# Side-chain swaps in a minibinder against a Weeksellaceae hydrolase

The target is an alpha/beta domain hydrolase from Weeksellaceae, possibly one domain of the full protein.

Target sequence: MKKKLLWILILGLIIISCKQRKTEMKEKIIKTNGIELCTESFGNKKNPAILLVAGATVSMLYWDTEFCQQLSEKGFFVIRYDNRDVGKSTNYEPGSTPYDIVDLTNDAISILDGYKIDKAHFVGISLGGLISQIASIKFADRVNSLTLMSSGPWGDSDPTIPEMDTSILDFHSKAGTVNWTNEDSVVTI

Starting binder: MSEDDFKIEEIEVDVDGKKRRVKVPTVKKDGRLVVIINMPPYDSNDMILILPTSDGKFVAIRLKR

Backbone model:
């Protein structure tokens, strides 16, 4: 009887400890450019920063909580956020999109400003990858590195978007010759 | 564009207790590193994210979806 009670108490302590590791998320609202951006951060502010940029119409929860926690445990300060028209960030009336990809890029930089972060690693998927690439060109001094997921370069079809950097174009060209297999889940050349 | 701007680094990563060697193509622009990780097939929740660290090494983390 006493051993069973002690075992139940030990198991309870283990569960509590696991919950504490997984509950380090902090919410912060960034007010900028006449809008509000809902952000969530994980880990120690002193660590190198990662900004996670989601795709079109996709909330910050694409970067699930366990993924953000695992990144923070690797020694990063991790920020995910909702773009305009998504989740808890500023939403416009249906049929109204009074912003473009350059505005969304400025929003990403404003998040760094709101956190008082000089430079971050940008990780973007799809549209978030395009935002991150534009940031690396327009705000090169704010970007430590660039990680792209399901995102490529833009063409010259839209003259309002900055010209793609030639070294990034060359990288996409060389990476495009890589044969992928299921065993090579990362970039191989 | 200079060949010095593009290089391929071979690193060893630990994925669920299994060690794998991966080639990490990087492009440096004004001291930045570029690492491209392709998205797995739509019916897969596995990918490996590779990020540079301040000591000039890499960290790898598995994304499960």
């Amino acid at each position: 009887m006493k051993k069973k009670l002690l075992w139940i108490l030990i198991l309870g302590l283990i569960i509590i400890s696991c919950k504490q590791r997984k509950t380090e998320m902090k919410e912060k609202i960034i007010k900028t450019n006449g809008i509000e951006l809902c952000t969530e951060s994980f880990g120690n502010k002193k660590n190198p920063a990662i900004l996670l940029v989601a795709g079109a119409t996709v909330s910050m929860l694409y970067w699930d909580t366990e993924f953000c926690q695992q990144l923070s445990e690797k020694g990063f300060f991790v920020i995910r956020y909702d773009n305009r028209d998504v989740g808890k960030s500023t939403n416009y009336e249906p049929g109204s999109t009074p912003y473009d990809i350059v505005d969304l890029t400025n929003d990403a930089i404003s998040i760094l400003d709101g956190y008082k972060i000089d430079k971050a690693h940008f990780v973007g998927i799809s549209l978030g990858g395009l935002i991150s690439q534009i940031a690396s060109i327009k705000f090169a001094d704010r970007v430590n590195s660039l990680t792209l997921m399901s995102s490529g370069p833009w063409g010259d079809s839209d003259p309002t978007i900055p010209e793609m950097d030639t070294s990034i174009l060359d990288f996409h060209s060389k990476a495009g010759t890589v044969n992928w297999t299921n065993e090579d889940s990362v970039v191989t050349i | 564009m200079s060949e010095d701007d593009f290089k391929i680094e071979e690193i060893e990563v630990d994925v669920d207790g299994k060690k794998r060697r991966v080639k990490v193509p990087t492009v440096k622009k004004d001291g930045r590193l570029v690492v491209i990780i392709n998205m797995p097939p739509y019916d897969s929740n596995d990918m490996i994210l590779i990020l540079p660290t301040s000591d000039g090494k890499f960290v790898a983390i598995r994304l499960k979806r």

All structures and binding changes here are a model's predictions for each variant, not measurements.

## Binder strands 4 and 5 and the tail

What do I50L and R65K do to the starting template? Binder Ile50 on strand 4 grazes target Thr147, and the terminal Arg65 rests on target Tyr62.

Prediction: Computed binding is essentially unchanged, so the template stays. Leu50 and Lys65 keep the same contacts, as might be expected from swaps that conserve hydrophobicity and charge.

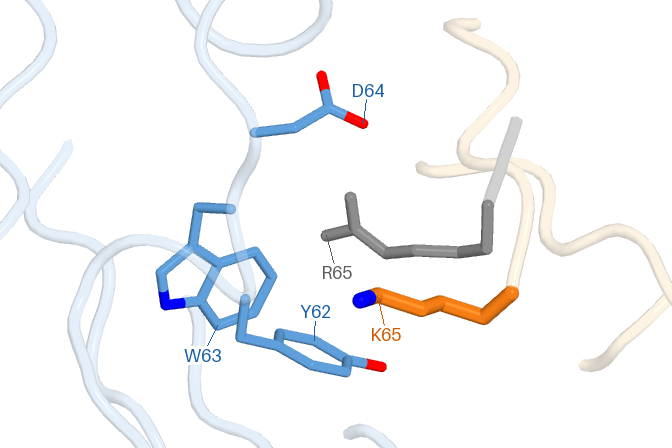
R65K beside target Tyr62, Trp63 and Asp64, with the old side chain gray, the new one orange and target residues blue. These views use one predicted model apiece and draw its polar contacts as dashes; the discussion ignores those that don't recur across predictions.

How does T26F with I61V fare? Binder Thr26 on strand 2 brushes target Phe171, while Ile61 on strand 5 meets the target's helical Phe67, Gln70, Leu71 and Lys74.

Prediction: Predicted affinity increases, and this variant becomes the template. The pose shifts, with Val61 keeping those partners, Phe26 making no lasting contact and binder Pro25 leaving target Phe171. The contacts do not explain the gain.

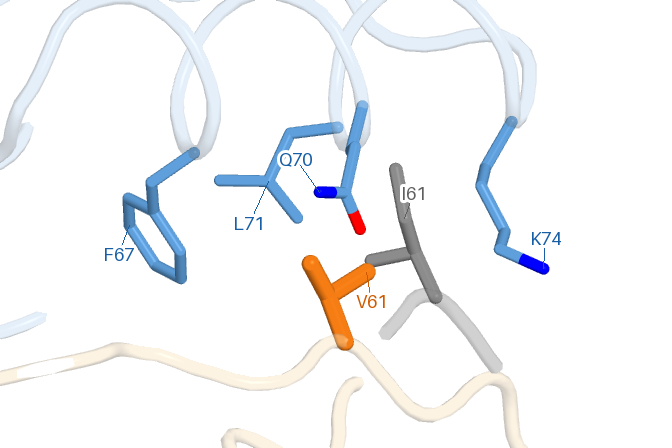
I61V against target Phe67, Gln70, Leu71 and Lys74.

What if I50D places a charge where binder Ile50 skims target Thr147?

Prediction: The predicted loss is large, and the binder cannot be placed reliably. Aspartate is a poor strand former and costly to bury, so it may disrupt the binder's own sheet.

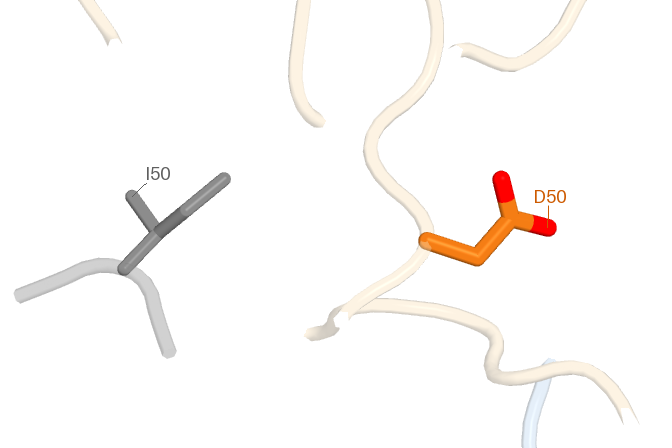
I50D laid onto the template's pose, with no target residue close enough to draw.

## The pairing strand and the hydrophobic face

What follows from L33F and I36A on strand 3? The backbone of binder Leu33 hydrogen-bonds to that of target Leu146, and Ile36 lightly touches target Leu148.

Prediction: The variant scores below the template. Phe33 preserves the backbone bond, while binder Ala36 and Pro25 settle against target Phe171. Alanine may support the strand less well than isoleucine, though either swap could be responsible.

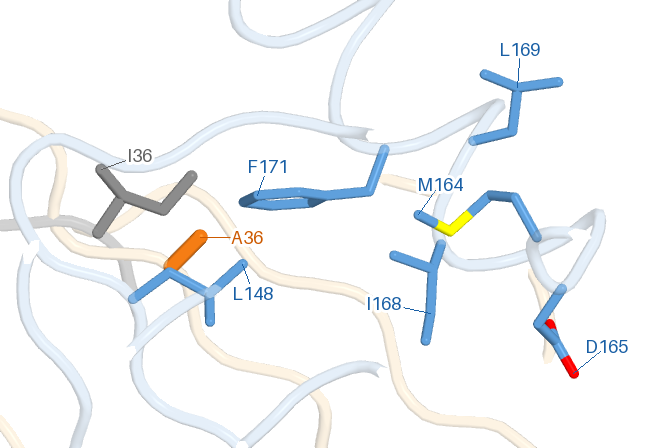
I36A near target Leu148, Ile168 and Phe171.

What happens with S2D and L49F? Binder Ser2 sits in a loop without a regular target partner, whereas Leu49 on strand 4 nestles against target Phe67, Leu71, Val123 and Thr147.

Prediction: Modelled binding is reduced. In a shifted pose, Phe49 reaches only target Phe67 and Met149, and binder Leu63 loses target Tyr62 and Trp63. The rigid ring may fit this hydrophobic patch poorly.

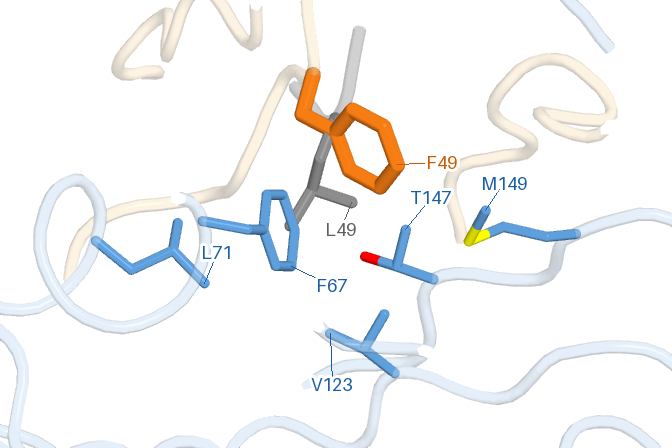
L49F among target Phe67, Leu71, Val123, Thr147 and Met149.

Does L51I alone matter? Binder Leu51, on strand 4, lies against target Ile50 and Phe76.

Prediction: It outperforms the template in silico and replaces it. Ile51 keeps both partners and adds target His121. Elsewhere, binder Lys23 bonds to the backbone of target Asn179, and binder Ile37 meets target Ala175. Branching at the beta carbon, next to the backbone, probably suits both the strand and this surface.

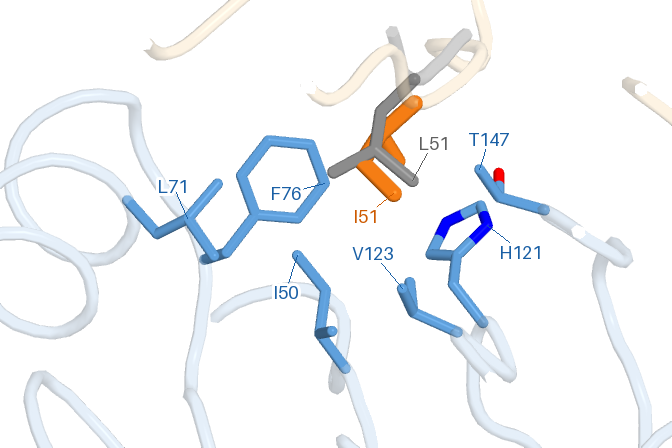
L51I with target Ile50, Phe76, His121 and Val123.

How do R21Y and L49M compare with this template? Binder Arg21 on strand 2 touches target Val187, and Leu49 now contacts target Phe67, Val123 and Thr147.

Prediction: Predicted affinity decreases. Tyr21 holds no target contact, Met49 trades target Thr147 for Leu71, and the backbone bond to target Leu146 passes from binder Val34 to Val35. The lost arginine contact or methionine's flexibility could contribute.

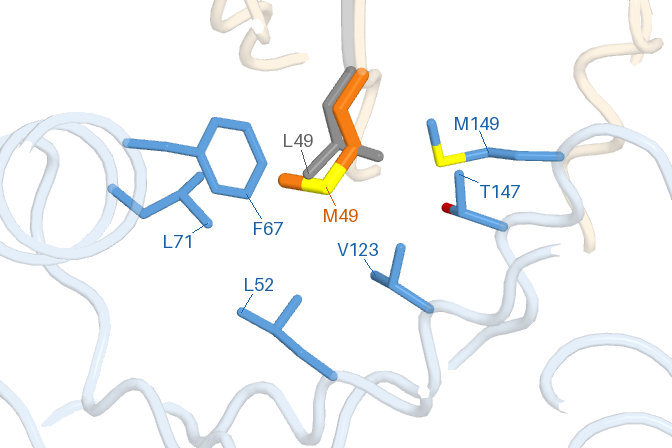
L49M near target Phe67, Leu71, Val123 and Thr147.

What does N38D do? Binder Asn38, in the loop after strand 3, leans on target Thr147 and Met149 and pairs its backbone with target Leu148.

Prediction: The result is a predicted loss. Asp38 retains the backbone bond and target Met149 but loses Thr147, and binder Lys23, Lys29 and Leu33 also shed contacts. A negative charge is probably unwelcome beside these uncharged residues.

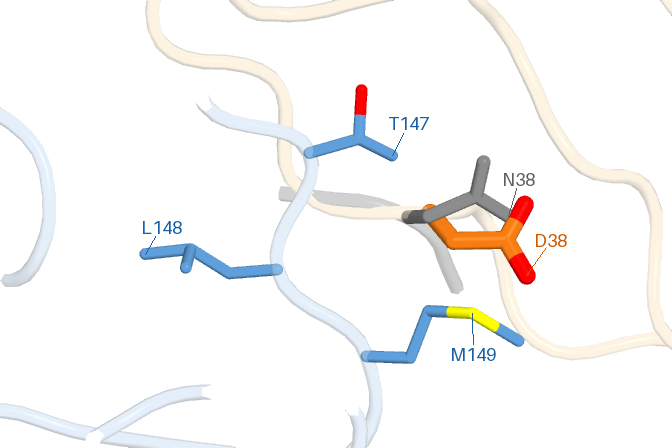
N38D beside target Thr147, Leu148 and Met149.

## Binder strand 2 and its surroundings

What comes of K23R and K29R on strand 2? Binder Lys23 touches target Trp180, bonds to the Asn179 backbone and forms a salt bridge with Asp184. Binder Lys29 touches target Ile168 and forms a salt bridge with Asp165.

Prediction: The pair underperforms in silico. Neither arginine stays in contact with the target, so both salt bridges disappear. Keeping the charge is apparently insufficient, perhaps because arginine's broad tip needs a different geometry.

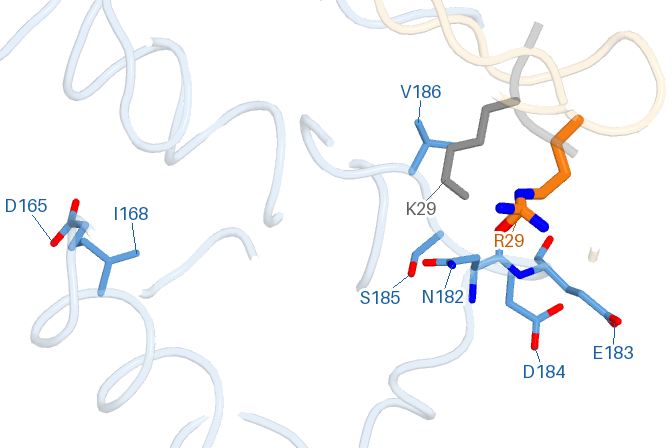
K29R with target residues including Asp165, Ile168 and Asp184.

What is the effect of E3H, F6L and A60L? Binder Glu3 in a loop and Ala60 on strand 5 both graze target Lys174, while the loop residue Phe6 rests on target Phe171 and Lys174.

Prediction: Predicted binding is sharply reduced, and no dependable pose emerges. Losing the aromatic contact or crowding the fold at position 60 might be responsible, but the swaps cannot be separated.

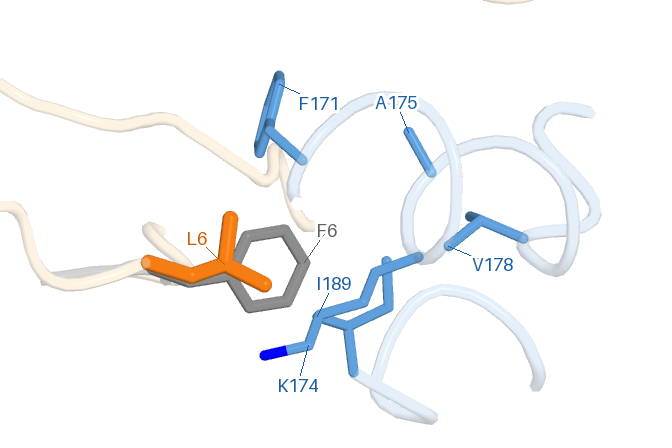
F6L with target Phe171, Lys174, Ala175 and Val178.

Where do R20G, L33F and I36V lead? Binder Arg20 on strand 2 brushes target Ser185, Val186 and Val187. Leu33 now lies on target Val143 and Ser145, and Ile36 pairs its backbone with target Leu146 and Leu148.

Prediction: This combination scores below the template. The pose shifts, leaving Gly20 skimming target Ile189 and Val36 against target Phe171, while binder Phe33 and Val35 bond to target Leu146. Glycine may loosen strand 2, where Lys23 and Lys29 also lose contacts.

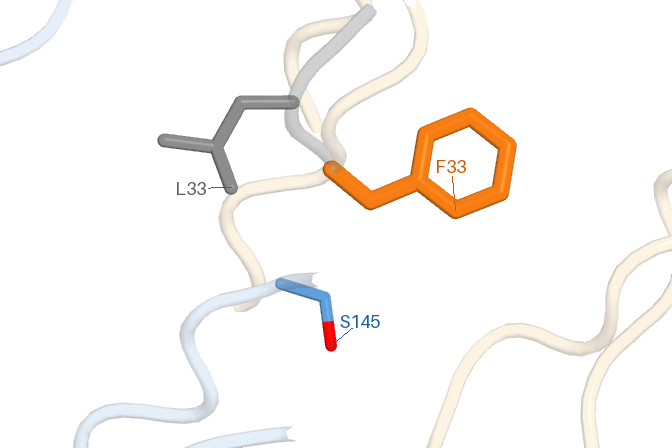
L33F near target Ser145, with the old binder laid onto the new pose.

## The central sheet and its loop

What about I36L with L49N? Binder Ile36 makes backbone bonds to target Leu146 and Leu148, and Leu49 covers target Phe67, Val123 and Thr147.

Prediction: Expected affinity decreases steeply, and the binder's placement becomes uncertain. Asparagine would bring a polar amide into a largely hydrophobic patch, a plausible cost, although losing beta branching at position 36 may also count.

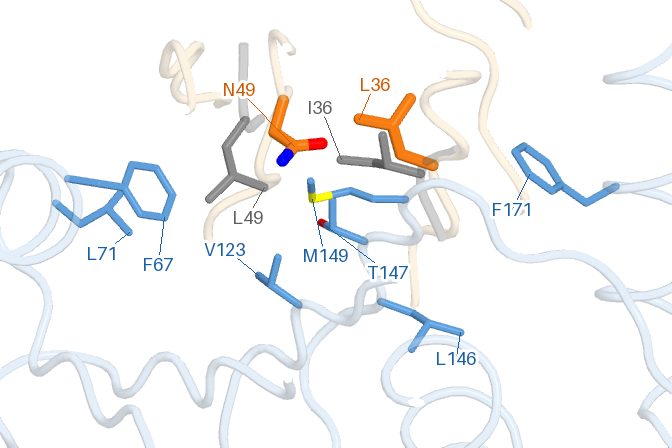
I36L and L49N with target Phe67, Val123, Leu146 and Thr147.

How does the binder respond to P25K and I51A? Its Pro25 on strand 2 now sits against target Trp180, and its Ile51 against target Ile50, Phe76 and His121.

Prediction: The variant underperforms in silico. It adopts a different pose, with Lys25 just reaching target Pro159 and Pro162 and Ala51 retaining only target Phe76. Alanine is probably too small for this site, though removing the proline may matter too.

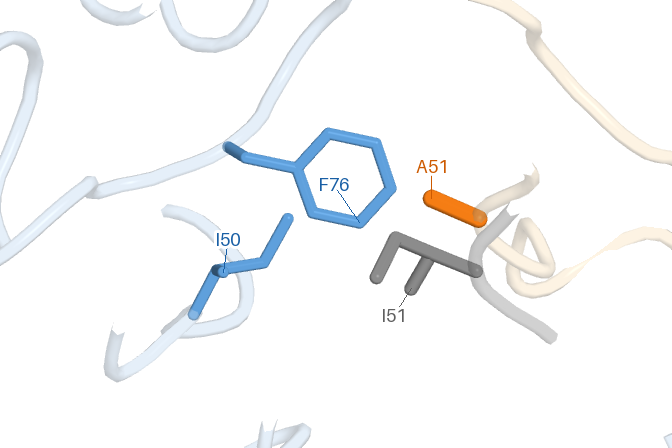
I51A near target Ile50 and Phe76, with the old binder laid onto the new pose.

What do N38S, I50V and I51V do together? Binder Asn38 contacts target Thr147, Leu148 and Met149, the backbone of binder Ile50 bonds to target Thr147, and Ile51 meets target Ile50, Phe76 and His121.

Prediction: The variant scores about level with the template and is not carried forward. Both valines preserve their positions' contacts, while Ser38 keeps only the backbone bond to target Leu148. Valine, also beta-branched, seems an adequate stand-in for isoleucine.

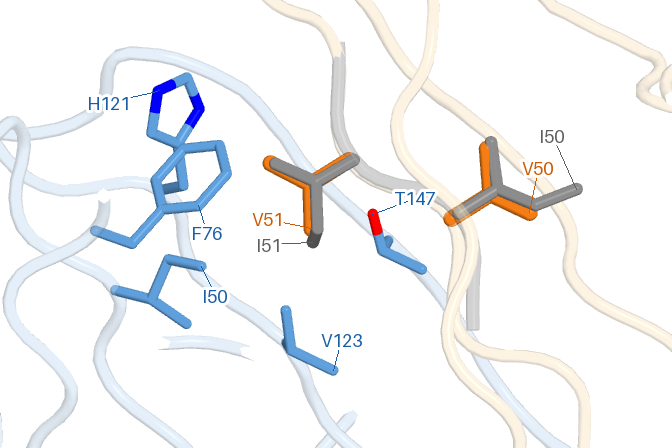
I51V and I50V with target Ile50, Phe76, His121 and Thr147.

Does Y42F make a difference? Binder Tyr42, in a loop, lies against target Thr181 and Asn182.

Prediction: Modelled binding is about the same, and the template stands. Phe42 only brushes target Trp180, suggesting that the hydroxyl and the former contacts contribute little.

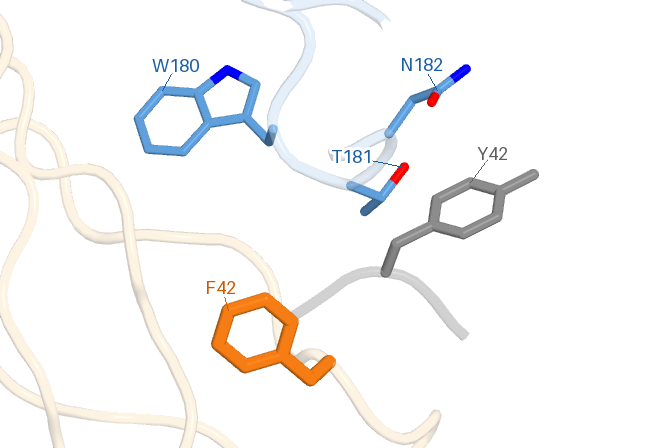
Y42F beside target Trp180, Thr181 and Asn182.

What results from N38I with L49V? Binder Asn38 touches target Thr147 and Met149 and bonds to Leu148, while binder Leu49 faces target Phe67, Val123 and Thr147.

Prediction: A predicted gain makes this the new template. Ile38 keeps those contacts and adds a backbone bond to target Ser150, and Val49 rests on target Phe67 and Met149. These beta-branched residues may favor longer strand pairing, but neither can be credited alone.

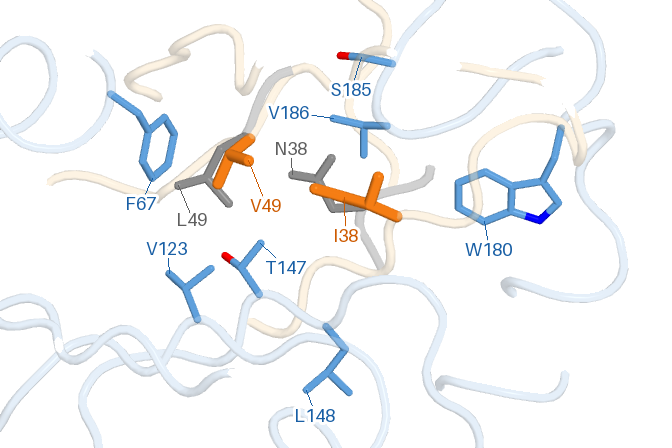
N38I and L49V with target Phe67, Val123, Thr147 and Leu148.

## Binder strands 2 and 3

How do E3L, R32I and L33P play out? Binder Glu3 now lacks a consistent target partner. On strand 3, Arg32 grazes target Ala140, Val143 and Asn144, and Leu33 touches target Ser145.

Prediction: Predicted binding is improved, and all three swaps enter the template. In a shifted pose, Leu3 reaches target Ile168, and Ile32 settles on target Ser136, Ala140, Val143 and Ser145. Pro33 keeps target Ser145 and, like binder Val35, gains a backbone bond to target Leu146. Replacing loosely engaged charges with hydrophobic contacts may help, as may the realigned strand.

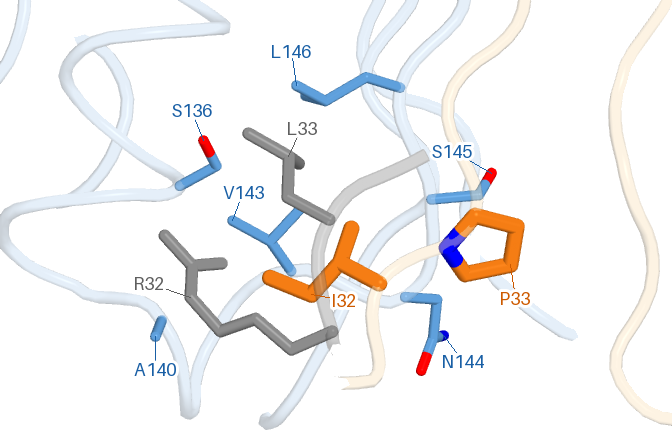
R32I and L33P near target Ser136, Ala140, Val143, Ser145 and Leu146, with the old binder laid onto the new pose.

What does F26V change, given that binder Phe26 has no persistent target contact?

Prediction: Computed affinity decreases. Val26 makes no lasting contact either, yet the pose shifts. Contacts at this position offer no explanation, though the ring may support the binder's own shape.

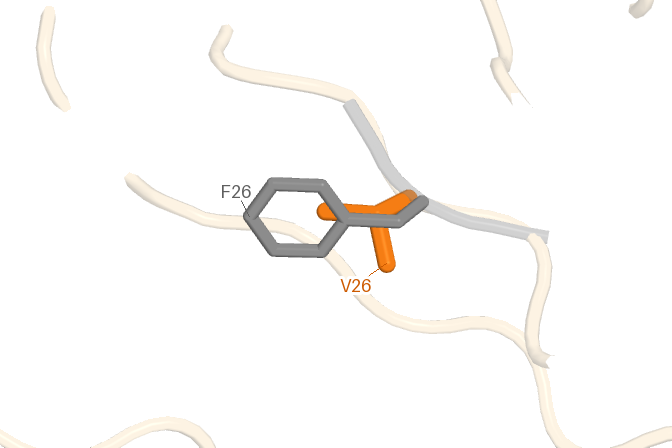
F26V with the old binder laid onto the new pose and no target residue close enough to draw.

## The whole interface

The best design carries E3L, T26F, R32I, L33P, N38I, L49V, L51I and I61V. It scores far above the start in silico, with a confidently modelled interface.

Final binder: MSLDDFKIEEIEVDVDGKKRRVKVPFVKKDGIPVVIIIMPPYDSNDMIVIIPTSDGKFVAVRLKR

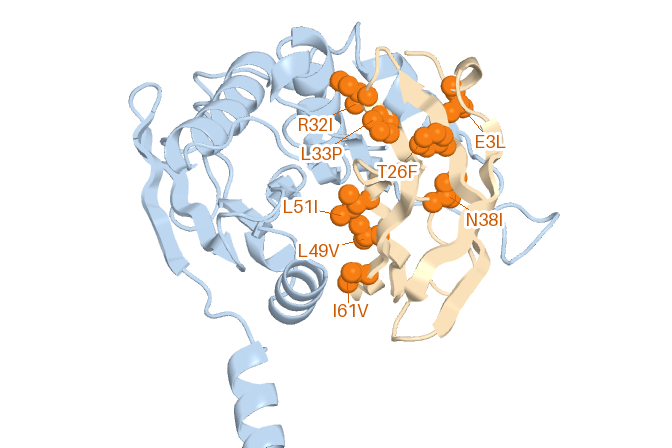
The final complex, with the target pale blue, the binder pale orange and side chains that differ from the start as orange spheres.

The predictions favor a binder that extends the target's sheet, with the backbones of binder Pro33, Val35 and Ile37 pairing along target Leu146 and Leu148. Beside them, compact, beta-branched hydrophobic residues fare best: Val49 against target Phe67 and Met149, isoleucine or possibly valine at 51 against target Ile50 and His121, and Val61 on the target helix from Phe67 to Lys74. Binder Leu3 and Ile32 add hydrophobic contacts at the edges. Binder Phe26 and an uncharged residue at 38 are also favored, although neither holds a steady contact in the final pose.

The predictions disfavor aspartate at binder positions 38 and 50, valine at 26, and arginines at 23 and 29 together. With less certainty, because other swaps came with them, they also argue against aromatic, long or polar side chains at 49, alanine at 51, phenylalanine at 33, and replacing binder Ile36.